Side-chain replacements in a minibinder against a HicB family antitoxin

The target is a HicB family antitoxin from a type II toxin-antitoxin system of Dehalococcoides mccartyi. The site spans a strand surface and the adjoining helices, and the binder is a helical protein of 85 residues.

Target sequence: MKDPVMYITLTHKIHKEGRLWVGICEELGTSAYGRTVDEVEEQLTEAVCLHLNTLEDVQESERFFKENNIVLHHIKPRQEKVSITVDEASDGATFFRPYVQSIPVFAGC

Starting binder: SEEEEEEEEEEEALRLFEERFRRVAAEEGLEELPRSPNRAFRRATKELIKELSARGIEFTSSIYRRIMKYFSSYILRPLIEALAQ

Modelled complex:
């Protein structure tokens, strides 16, 4: 039996701390850092992939999502138009990058 | 009780993770590249999962959350603060 493809929504929050860019996946709590926005996004994507792949390998994804109030959708959610915004209150640009992530993640990290 | 047994297993898992992570981190040199901490975490986590399986301990989302908190609090945050200066 195949499991149907399901979906979750994720938000990558990327901000600057001093000379360093820091990224957090708000829903999963995974973090990364880098010297550029592109570098931190690459590192955060890898960290998120590892997180999800690990939970899938041990069949704990659904429990983790339930315990952390992450809604699983059977139909791909309609993604709002969310653009990258600059938060003037911080020490630099803050980016919020929304994603619709298909579950399971098949590629190994 | 079941809660006490789960808590003991989670504490053992965390201790095993810390030992595995320390060894992996020494091999990879965490300060040299921004990707080293995430790669070390991934490698140590995969080793932990295999070790827990061999001991008959189920790797759960609760255990994963604990090792994530350890990594975030004791590894990533200090590195970020040092590198951000």
């Amino acid at each position: 039996m195949k499991d149907p493809v399901m979906y979750i929504t994720l938000t990558h929050k990327i901000h600057k701390e001093g000379r360093l860019w820091v990224g957090i996946c708000e829903e999963l709590g995974t973090s990364a850092y880098g010297r550029t926005v592109d570098e931190v996004e690459e590192q955060l994507t890898e960290a998120v992939c590892l997180h999800l792949n690990t939970l899938e390998d041990v069949q704990e994804s659904e429990r983790f999502f339930k315990e952390n109030n992450i809604v699983l959708h059977h139909i791909k959610p309609r993604q709002e138009k969310v653009s990258i915004t600059v938060d003037e209150a911080s020490d630099g640009a803050t980016f919020f990058r929304p994603y619709v992530q298909s579950i399971p993640v098949f590629a190994g990290c | 009780s079941e809660e006490e047994e789960e808590e003991e297993e989670e504490e053992e898992a965390l201790r095993l993770f810390e030992e595995r992570f320390r060894r992996v981190a020494a091999e990879e040199g965490l300060e040299e590249l921004p990707r080293s901490p995430n790669r070390a975490f991934r490698r140590a986590t995969k080793e932990l999962i295999k070790e827990l399986s061999a001991r008959g301990i189920e790797f759960t989302s609760s255990i994963y959350r604990r090792i994530m908190k350890y990594f975030s609090s004791y590894i990533l945050r200090p590195l970020i603060e040092a590198l951000a200066q």

At the outset, binder helix 3 runs along the target's helical face from E46 to V58. Binder helix 4 meets target H51, T54, L55 and E67, then crosses the strands at L20, V22, S31 and Y33. All structures and outcomes described here are computed, and none has been tested by experiment. Each mutant carries two replacements in the binder and is compared with the running best, initially the starting design.

The first mutant, F59I with R65M, is expected to leave affinity about unchanged. Isoleucine in the binder's loop rests on target V58 as phenylalanine did. In helix 4, methionine gives up a salt bridge to target E67 and leans on target F64 instead, perhaps an even trade. The starting design is retained.

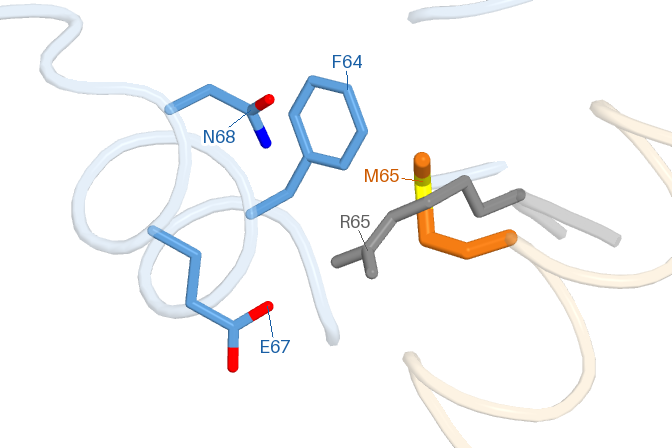
R65M near target F64, E67 and N68, with the old side chain in gray, the new one in orange and target residues in blue. Only one of the repeated predictions is pictured each time, with dashes for its possible hydrogen bonds; the text counts only contacts that most of the models share.

A25I with L76H is expected to enhance affinity. Position 25, in helix 1, has no lasting contact with the target before or after. In helix 4, leucine lay against target S31 and Y33, whereas histidine forms a hydrogen bond to S31. A polar partner plausibly suits this serine, although an indirect effect of A25I cannot be excluded. This mutant becomes the running best.

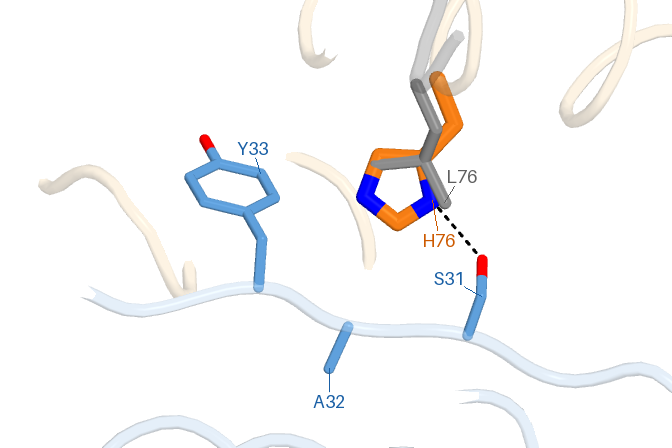
L76H beside target S31, A32 and Y33.

Combining R42P and S61N is expected to reduce affinity sharply. In the running best, binder R42 reaches from helix 3 to lie along target L50, hydrogen-bond to N53 and T54, and pair with D57. Proline keeps only the L50 contact and may also strain the helix. In helix 4, asparagine exchanges the serine's bonds to target E60 and E67 for a backbone bond to E67 and a bond to N68. Neither replacement is kept.

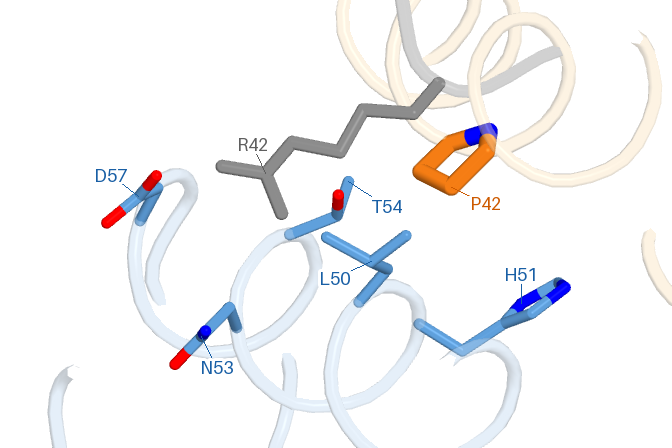
R42P with target L50, H51, N53, T54 and D57.

Little change in predicted affinity follows from P34R with R42Y. Tyrosine loses the salt bridge to target D57, but covers L50 and H51 and hydrogen-bonds to H51, which may compensate. In helix 2, the proline's contacts with target Y33 and Q43 give way to a backbone hydrogen bond to Y33. The running best stands.

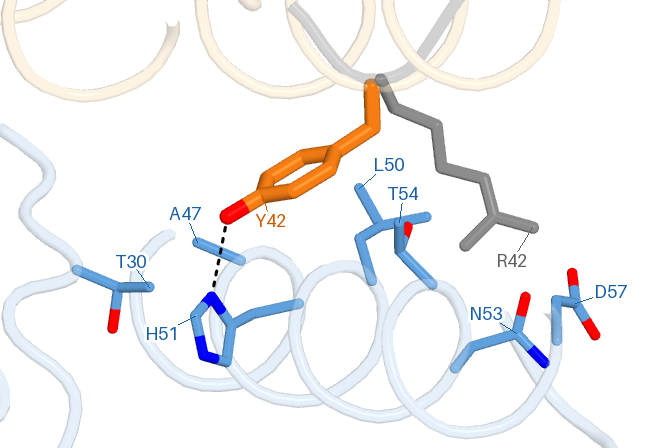
R42Y among target T30, A47, L50, H51, N53, T54 and D57.

For P34F with R42L, the expected result is a large reduction in affinity, and the pair is dropped. Phenylalanine makes the same backbone bond to target Y33 that arginine made in the preceding mutant. Leucine, however, only touches target L50. The comparison suggests that nonpolar contact alone is insufficient at position 42.

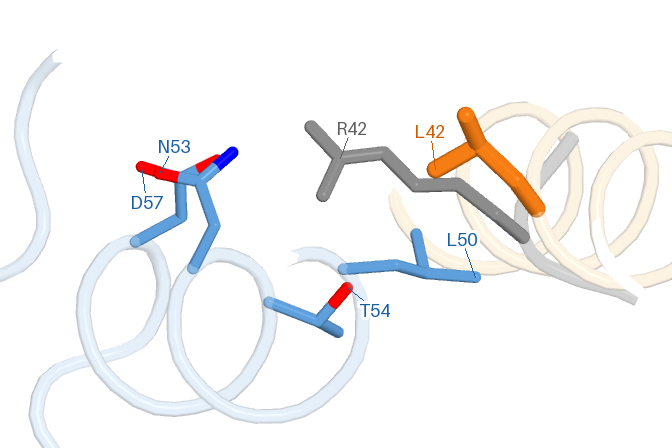
R42L against target L50, N53, T54 and D57.

R42H together with S61G is expected to reduce affinity. Histidine contacts target L50 and H51 and retains a hydrogen bond to T54, but no longer engages N53 or D57. Glycine removes the serine's bond to target E67 and generally favors helices less. Either loss could contribute, and both replacements are discarded.

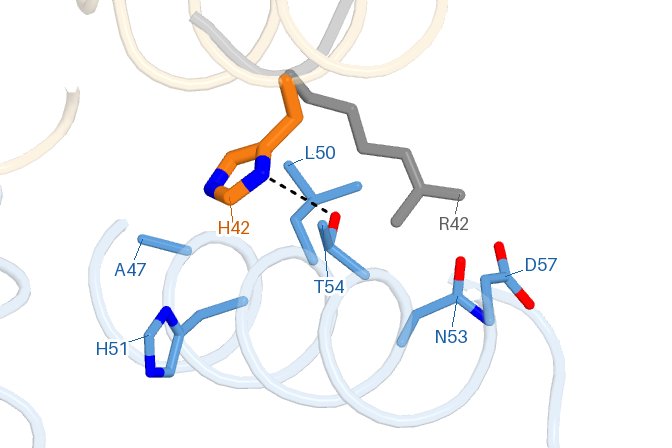
R42H with target A47, L50, H51, N53, T54 and D57.

The pair F41L and E58Q is expected to enhance affinity. Neither residue at position 41, in helix 3, holds a steady contact with the target. In the loop, binder E58 placed a negative charge near target E60, while neutral glutamine merely grazes it. Relief of repulsion is a reasonable explanation, though F41L may also adjust the binder's own packing. Both replacements pass into the new running best.

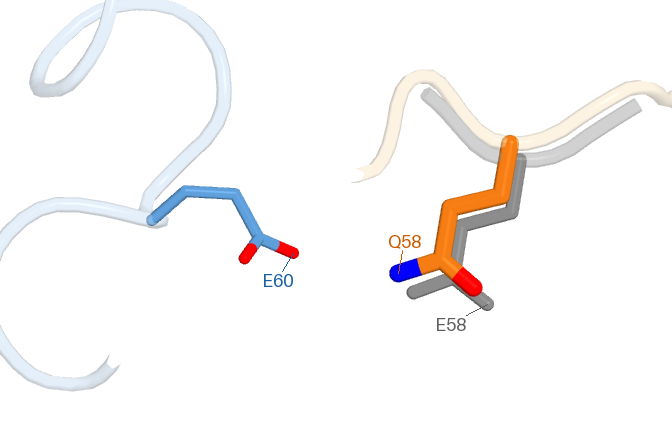
E58Q near target E60.

Q58K with S61F lowers the expected affinity. Lysine might seem a natural partner for target E60, yet it forms no persistent contact. Phenylalanine spreads over target L55, E60, R63, F64 and E67 but forfeits the serine's hydrogen bond to E67. The added surface apparently does not offset what the pair gives up, and the running best is unchanged.

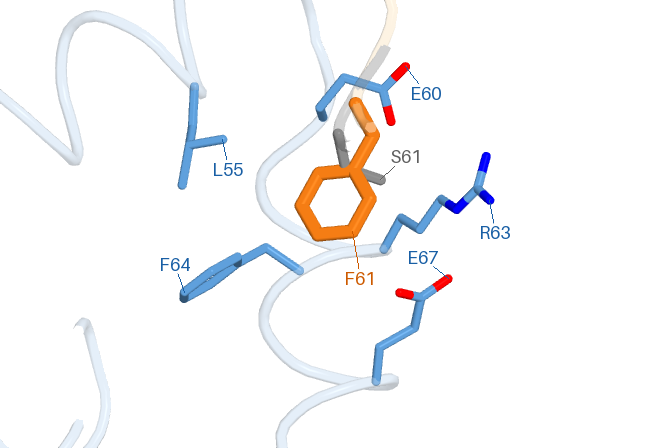
S61F among target L55, E60, R63, F64 and E67.

A steep fall in affinity is expected from N38F with L83G. Binder N38, in helix 3, bonded to the backbone of target S31 and touched A47. Phenylalanine loses that bond while pressing against T30, A47, L50 and H51. Near the end of helix 4, glycine abandons the leucine's contacts with target R19, L20 and Y33. The binder shifts, perhaps from added bulk at one point and lost support at another, and the mutant is set aside.

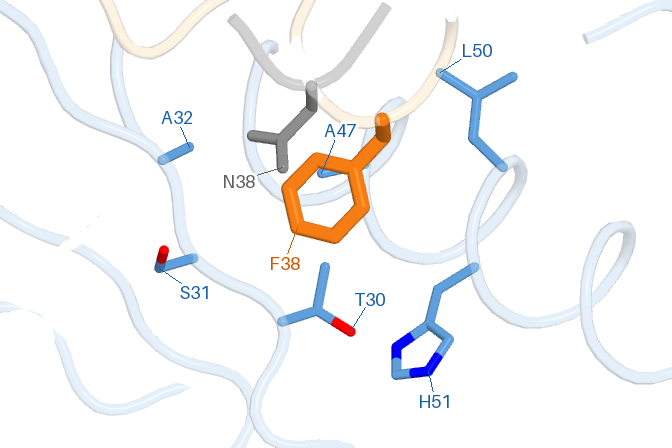
N38F with target T30, S31, A32, A47, L50 and H51.

R42E and L83I together are expected to reduce affinity and are not carried forward. Isoleucine preserves the leucine's contacts, which directs suspicion toward position 42. Glutamate hydrogen-bonds to target H51 and T54 but cannot pair with the similarly charged D57. Binder K46 takes over that salt bridge, while binder Y64 loses its bond to target H51.

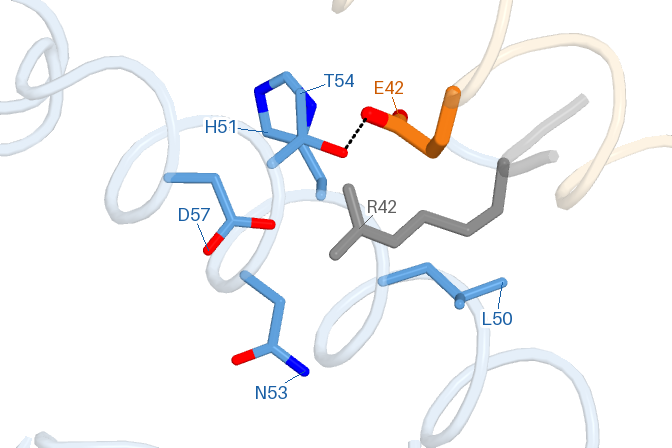
R42E beside target L50, H51, N53, T54 and D57.

With L33I and A84Q, expected affinity drops greatly. Binder L33, in helix 2, only brushed target Y33, and isoleucine makes no steady contact. At the tip of helix 4, alanine sat against target E17 and shared a backbone-to-backbone bond with R19. Glutamine instead bonds to the backbone of both and touches L20. These local changes hardly explain so large an effect, although binder R42 also loses its links to target T54 and D57. The pair is rejected.

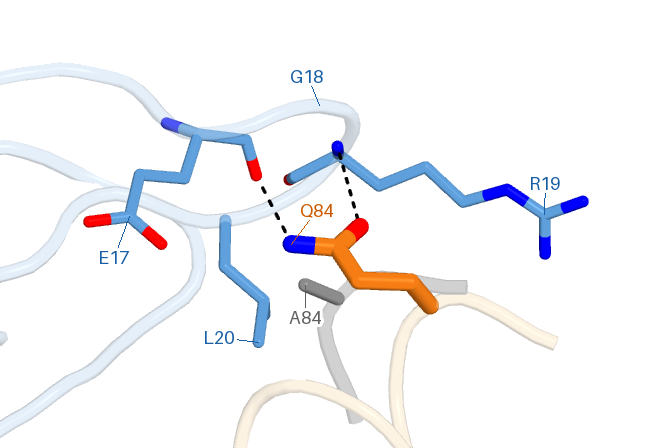
A84Q with target E17, G18, R19 and L20.

S61T with I80F is expected to reduce affinity. Threonine keeps the hydrogen bond to target E67 and adds contact with F64. Binder I80 fitted among target L20, V22 and Y33, whereas phenylalanine misses V22. The binder moves and its N38 loses the bond to target S31, suggesting that the ring fits this strand surface poorly. The running best is retained.

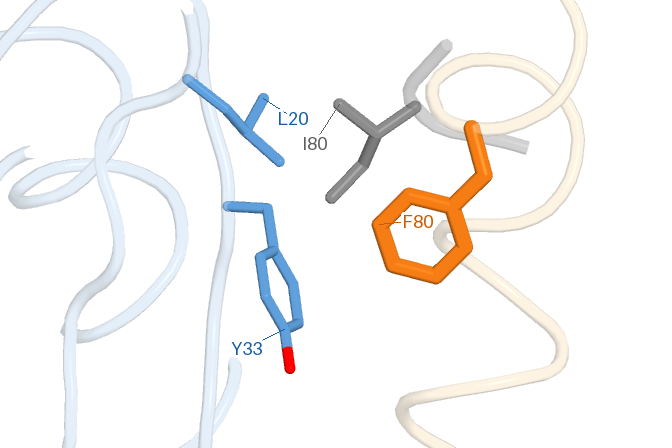
I80F near target L20 and Y33, with the old binder laid onto the new pose.

Affinity is expected to decline with Y64T and H76F. Binder Y64 covered target H51, T54 and L55 and hydrogen-bonded to H51, but the shorter threonine reaches only L55. Phenylalanine lies on target S31, A32 and Y33 as histidine now does, without the bond to S31. Both positions lose polar contacts, so their effects cannot be separated, and neither change is adopted.

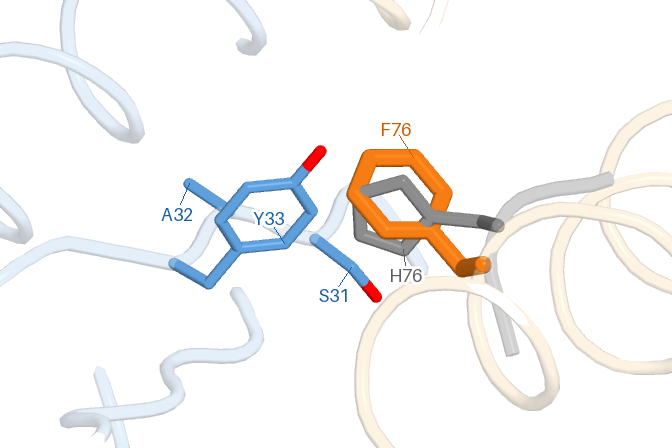
H76F against target S31, A32 and Y33.

R35F with L79H is expected to reduce affinity severely, though the mutant's placement on the target is too uncertain to interpret. Previously, binder R35 in helix 2 only skimmed target Q43, and L79 in helix 4 only skimmed target Y33. Such light contacts do not explain the outcome. The mutant is dropped.

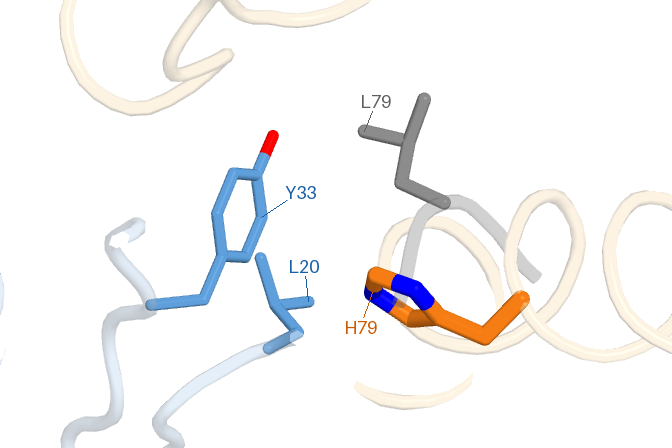
L79H near target L20 and Y33, with the mutant laid onto the earlier design's pose.

For P37V with Y64S, a large loss of affinity is expected. Valine in helix 3 lacks the proline's contact with target Y33. Serine still hydrogen-bonds to target H51 but loses the ring's packing against H51, T54 and L55, and the binder changes position. The hydrogen bond alone seems unable to hold the arrangement, and the running best stays.

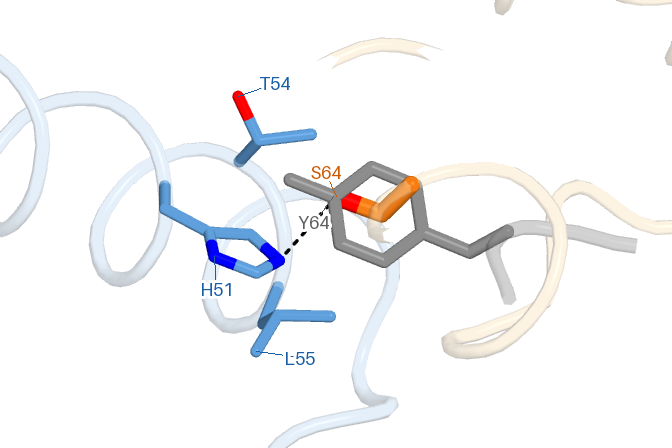
Y64S with target H51, T54 and L55.

The mutant carrying T45S and F59E is expected to have reduced affinity and is discarded. Position 45, in helix 3, scarcely meets target T54 with either side chain. Glutamate in the loop loses the phenylalanine's contact with target V58. Since isoleucine kept that contact in a mutant with little predicted change, position 59 probably needs a hydrophobic residue.

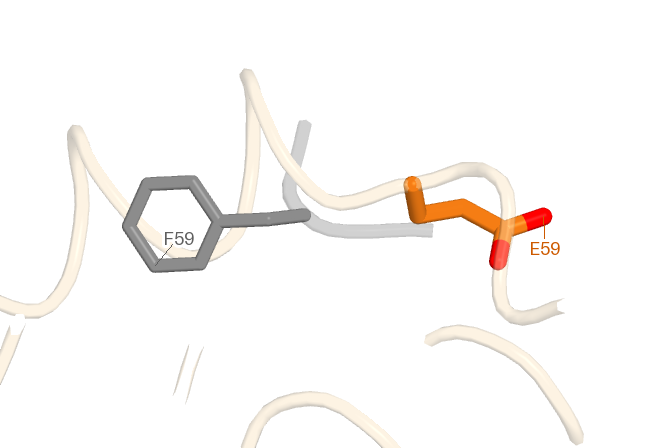
F59E, with the old binder laid onto the new pose and no target residue close enough to be drawn.

Y64L with H76L is expected to reduce affinity. Leucine at 64 preserves the packing on target H51, T54 and L55 but cannot hydrogen-bond to H51. Restoring leucine at 76 removes the bond to target S31 and the contacts with A32 and Y33. Hydrophobic contact seems an incomplete substitute at one or both positions, so neither replacement is kept.

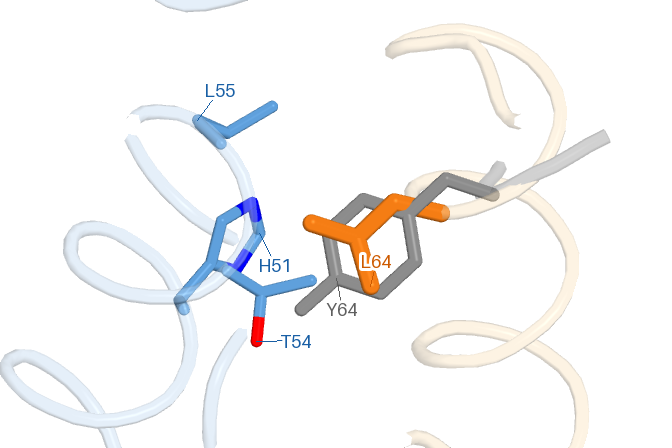
Y64L against target H51, T54 and L55.

L83W with Q85Y brings a marked fall in expected affinity. Tryptophan keeps the leucine's contacts with target R19 and L20 but loses Y33. The terminal tyrosine trades the glutamine's backbone bond to target R19 for contact with E17 and G18, and binder I80 leaves target L20. Large rings may fit poorly at this edge of the strands. The running best remains in place.

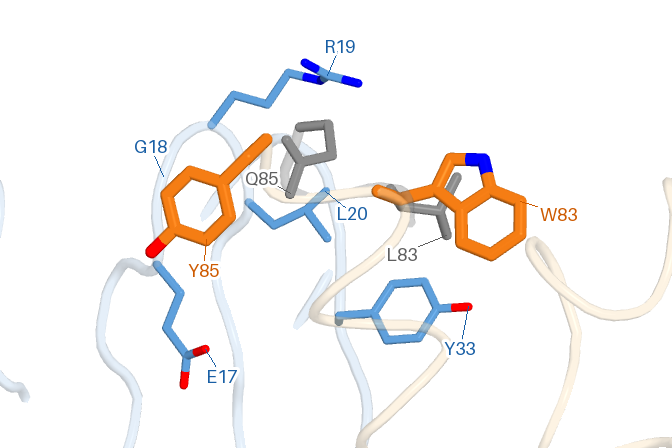
L83W and Q85Y with target E17, G18, R19, L20 and Y33.

The best design overall carries A25I, F41L, E58Q and L76H. It has a confidently modelled interface and is expected to bind much more strongly than the starting design.

Final binder: SEEEEEEEEEEEALRLFEERFRRVIAEEGLEELPRSPNRALRRATKELIKELSARGIQFTSSIYRRIMKYFSSYIHRPLIEALAQ

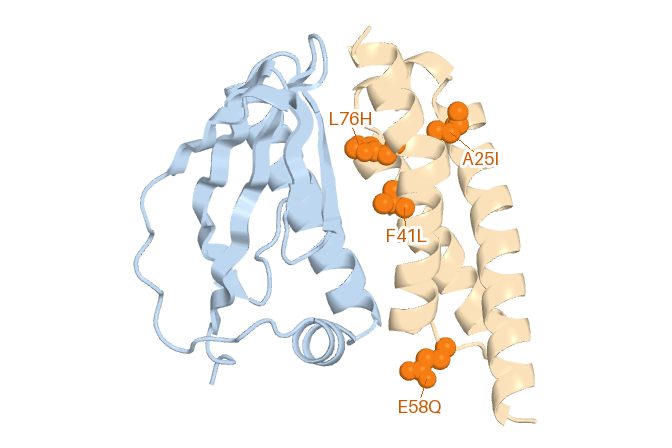
The final complex, with the target in pale blue, the binder in pale orange and side chains that differ from the start as orange spheres.

Because replacements come in pairs, preferences at single positions remain inferences. On the target's helices, the predictions favor binder R42, which combines contact with L50 and polar links to T54 and D57. Tyrosine is tolerated there alongside P34R, while mutants with proline or leucine fare worst. They also favor binder Y64, which both covers and hydrogen-bonds to target H51, a small serine at 61 facing target E67, a hydrophobic residue at 59 against target V58, and neutral glutamine at 58 near target E60.

On the strands, the predictions favor binder H76 and N38 as hydrogen-bond partners for target S31, and P37 against target Y33. Medium-sized aliphatic residues at 80 and 83 suit the surface formed by target L20, V22 and Y33, with binder A84 and Q85 holding backbone bonds to target R19. The changes to avoid are acidic residues near target D57 and E60, large rings at binder positions 38, 61, 80 and 83, and shortened side chains that uncover these hydrophobic patches.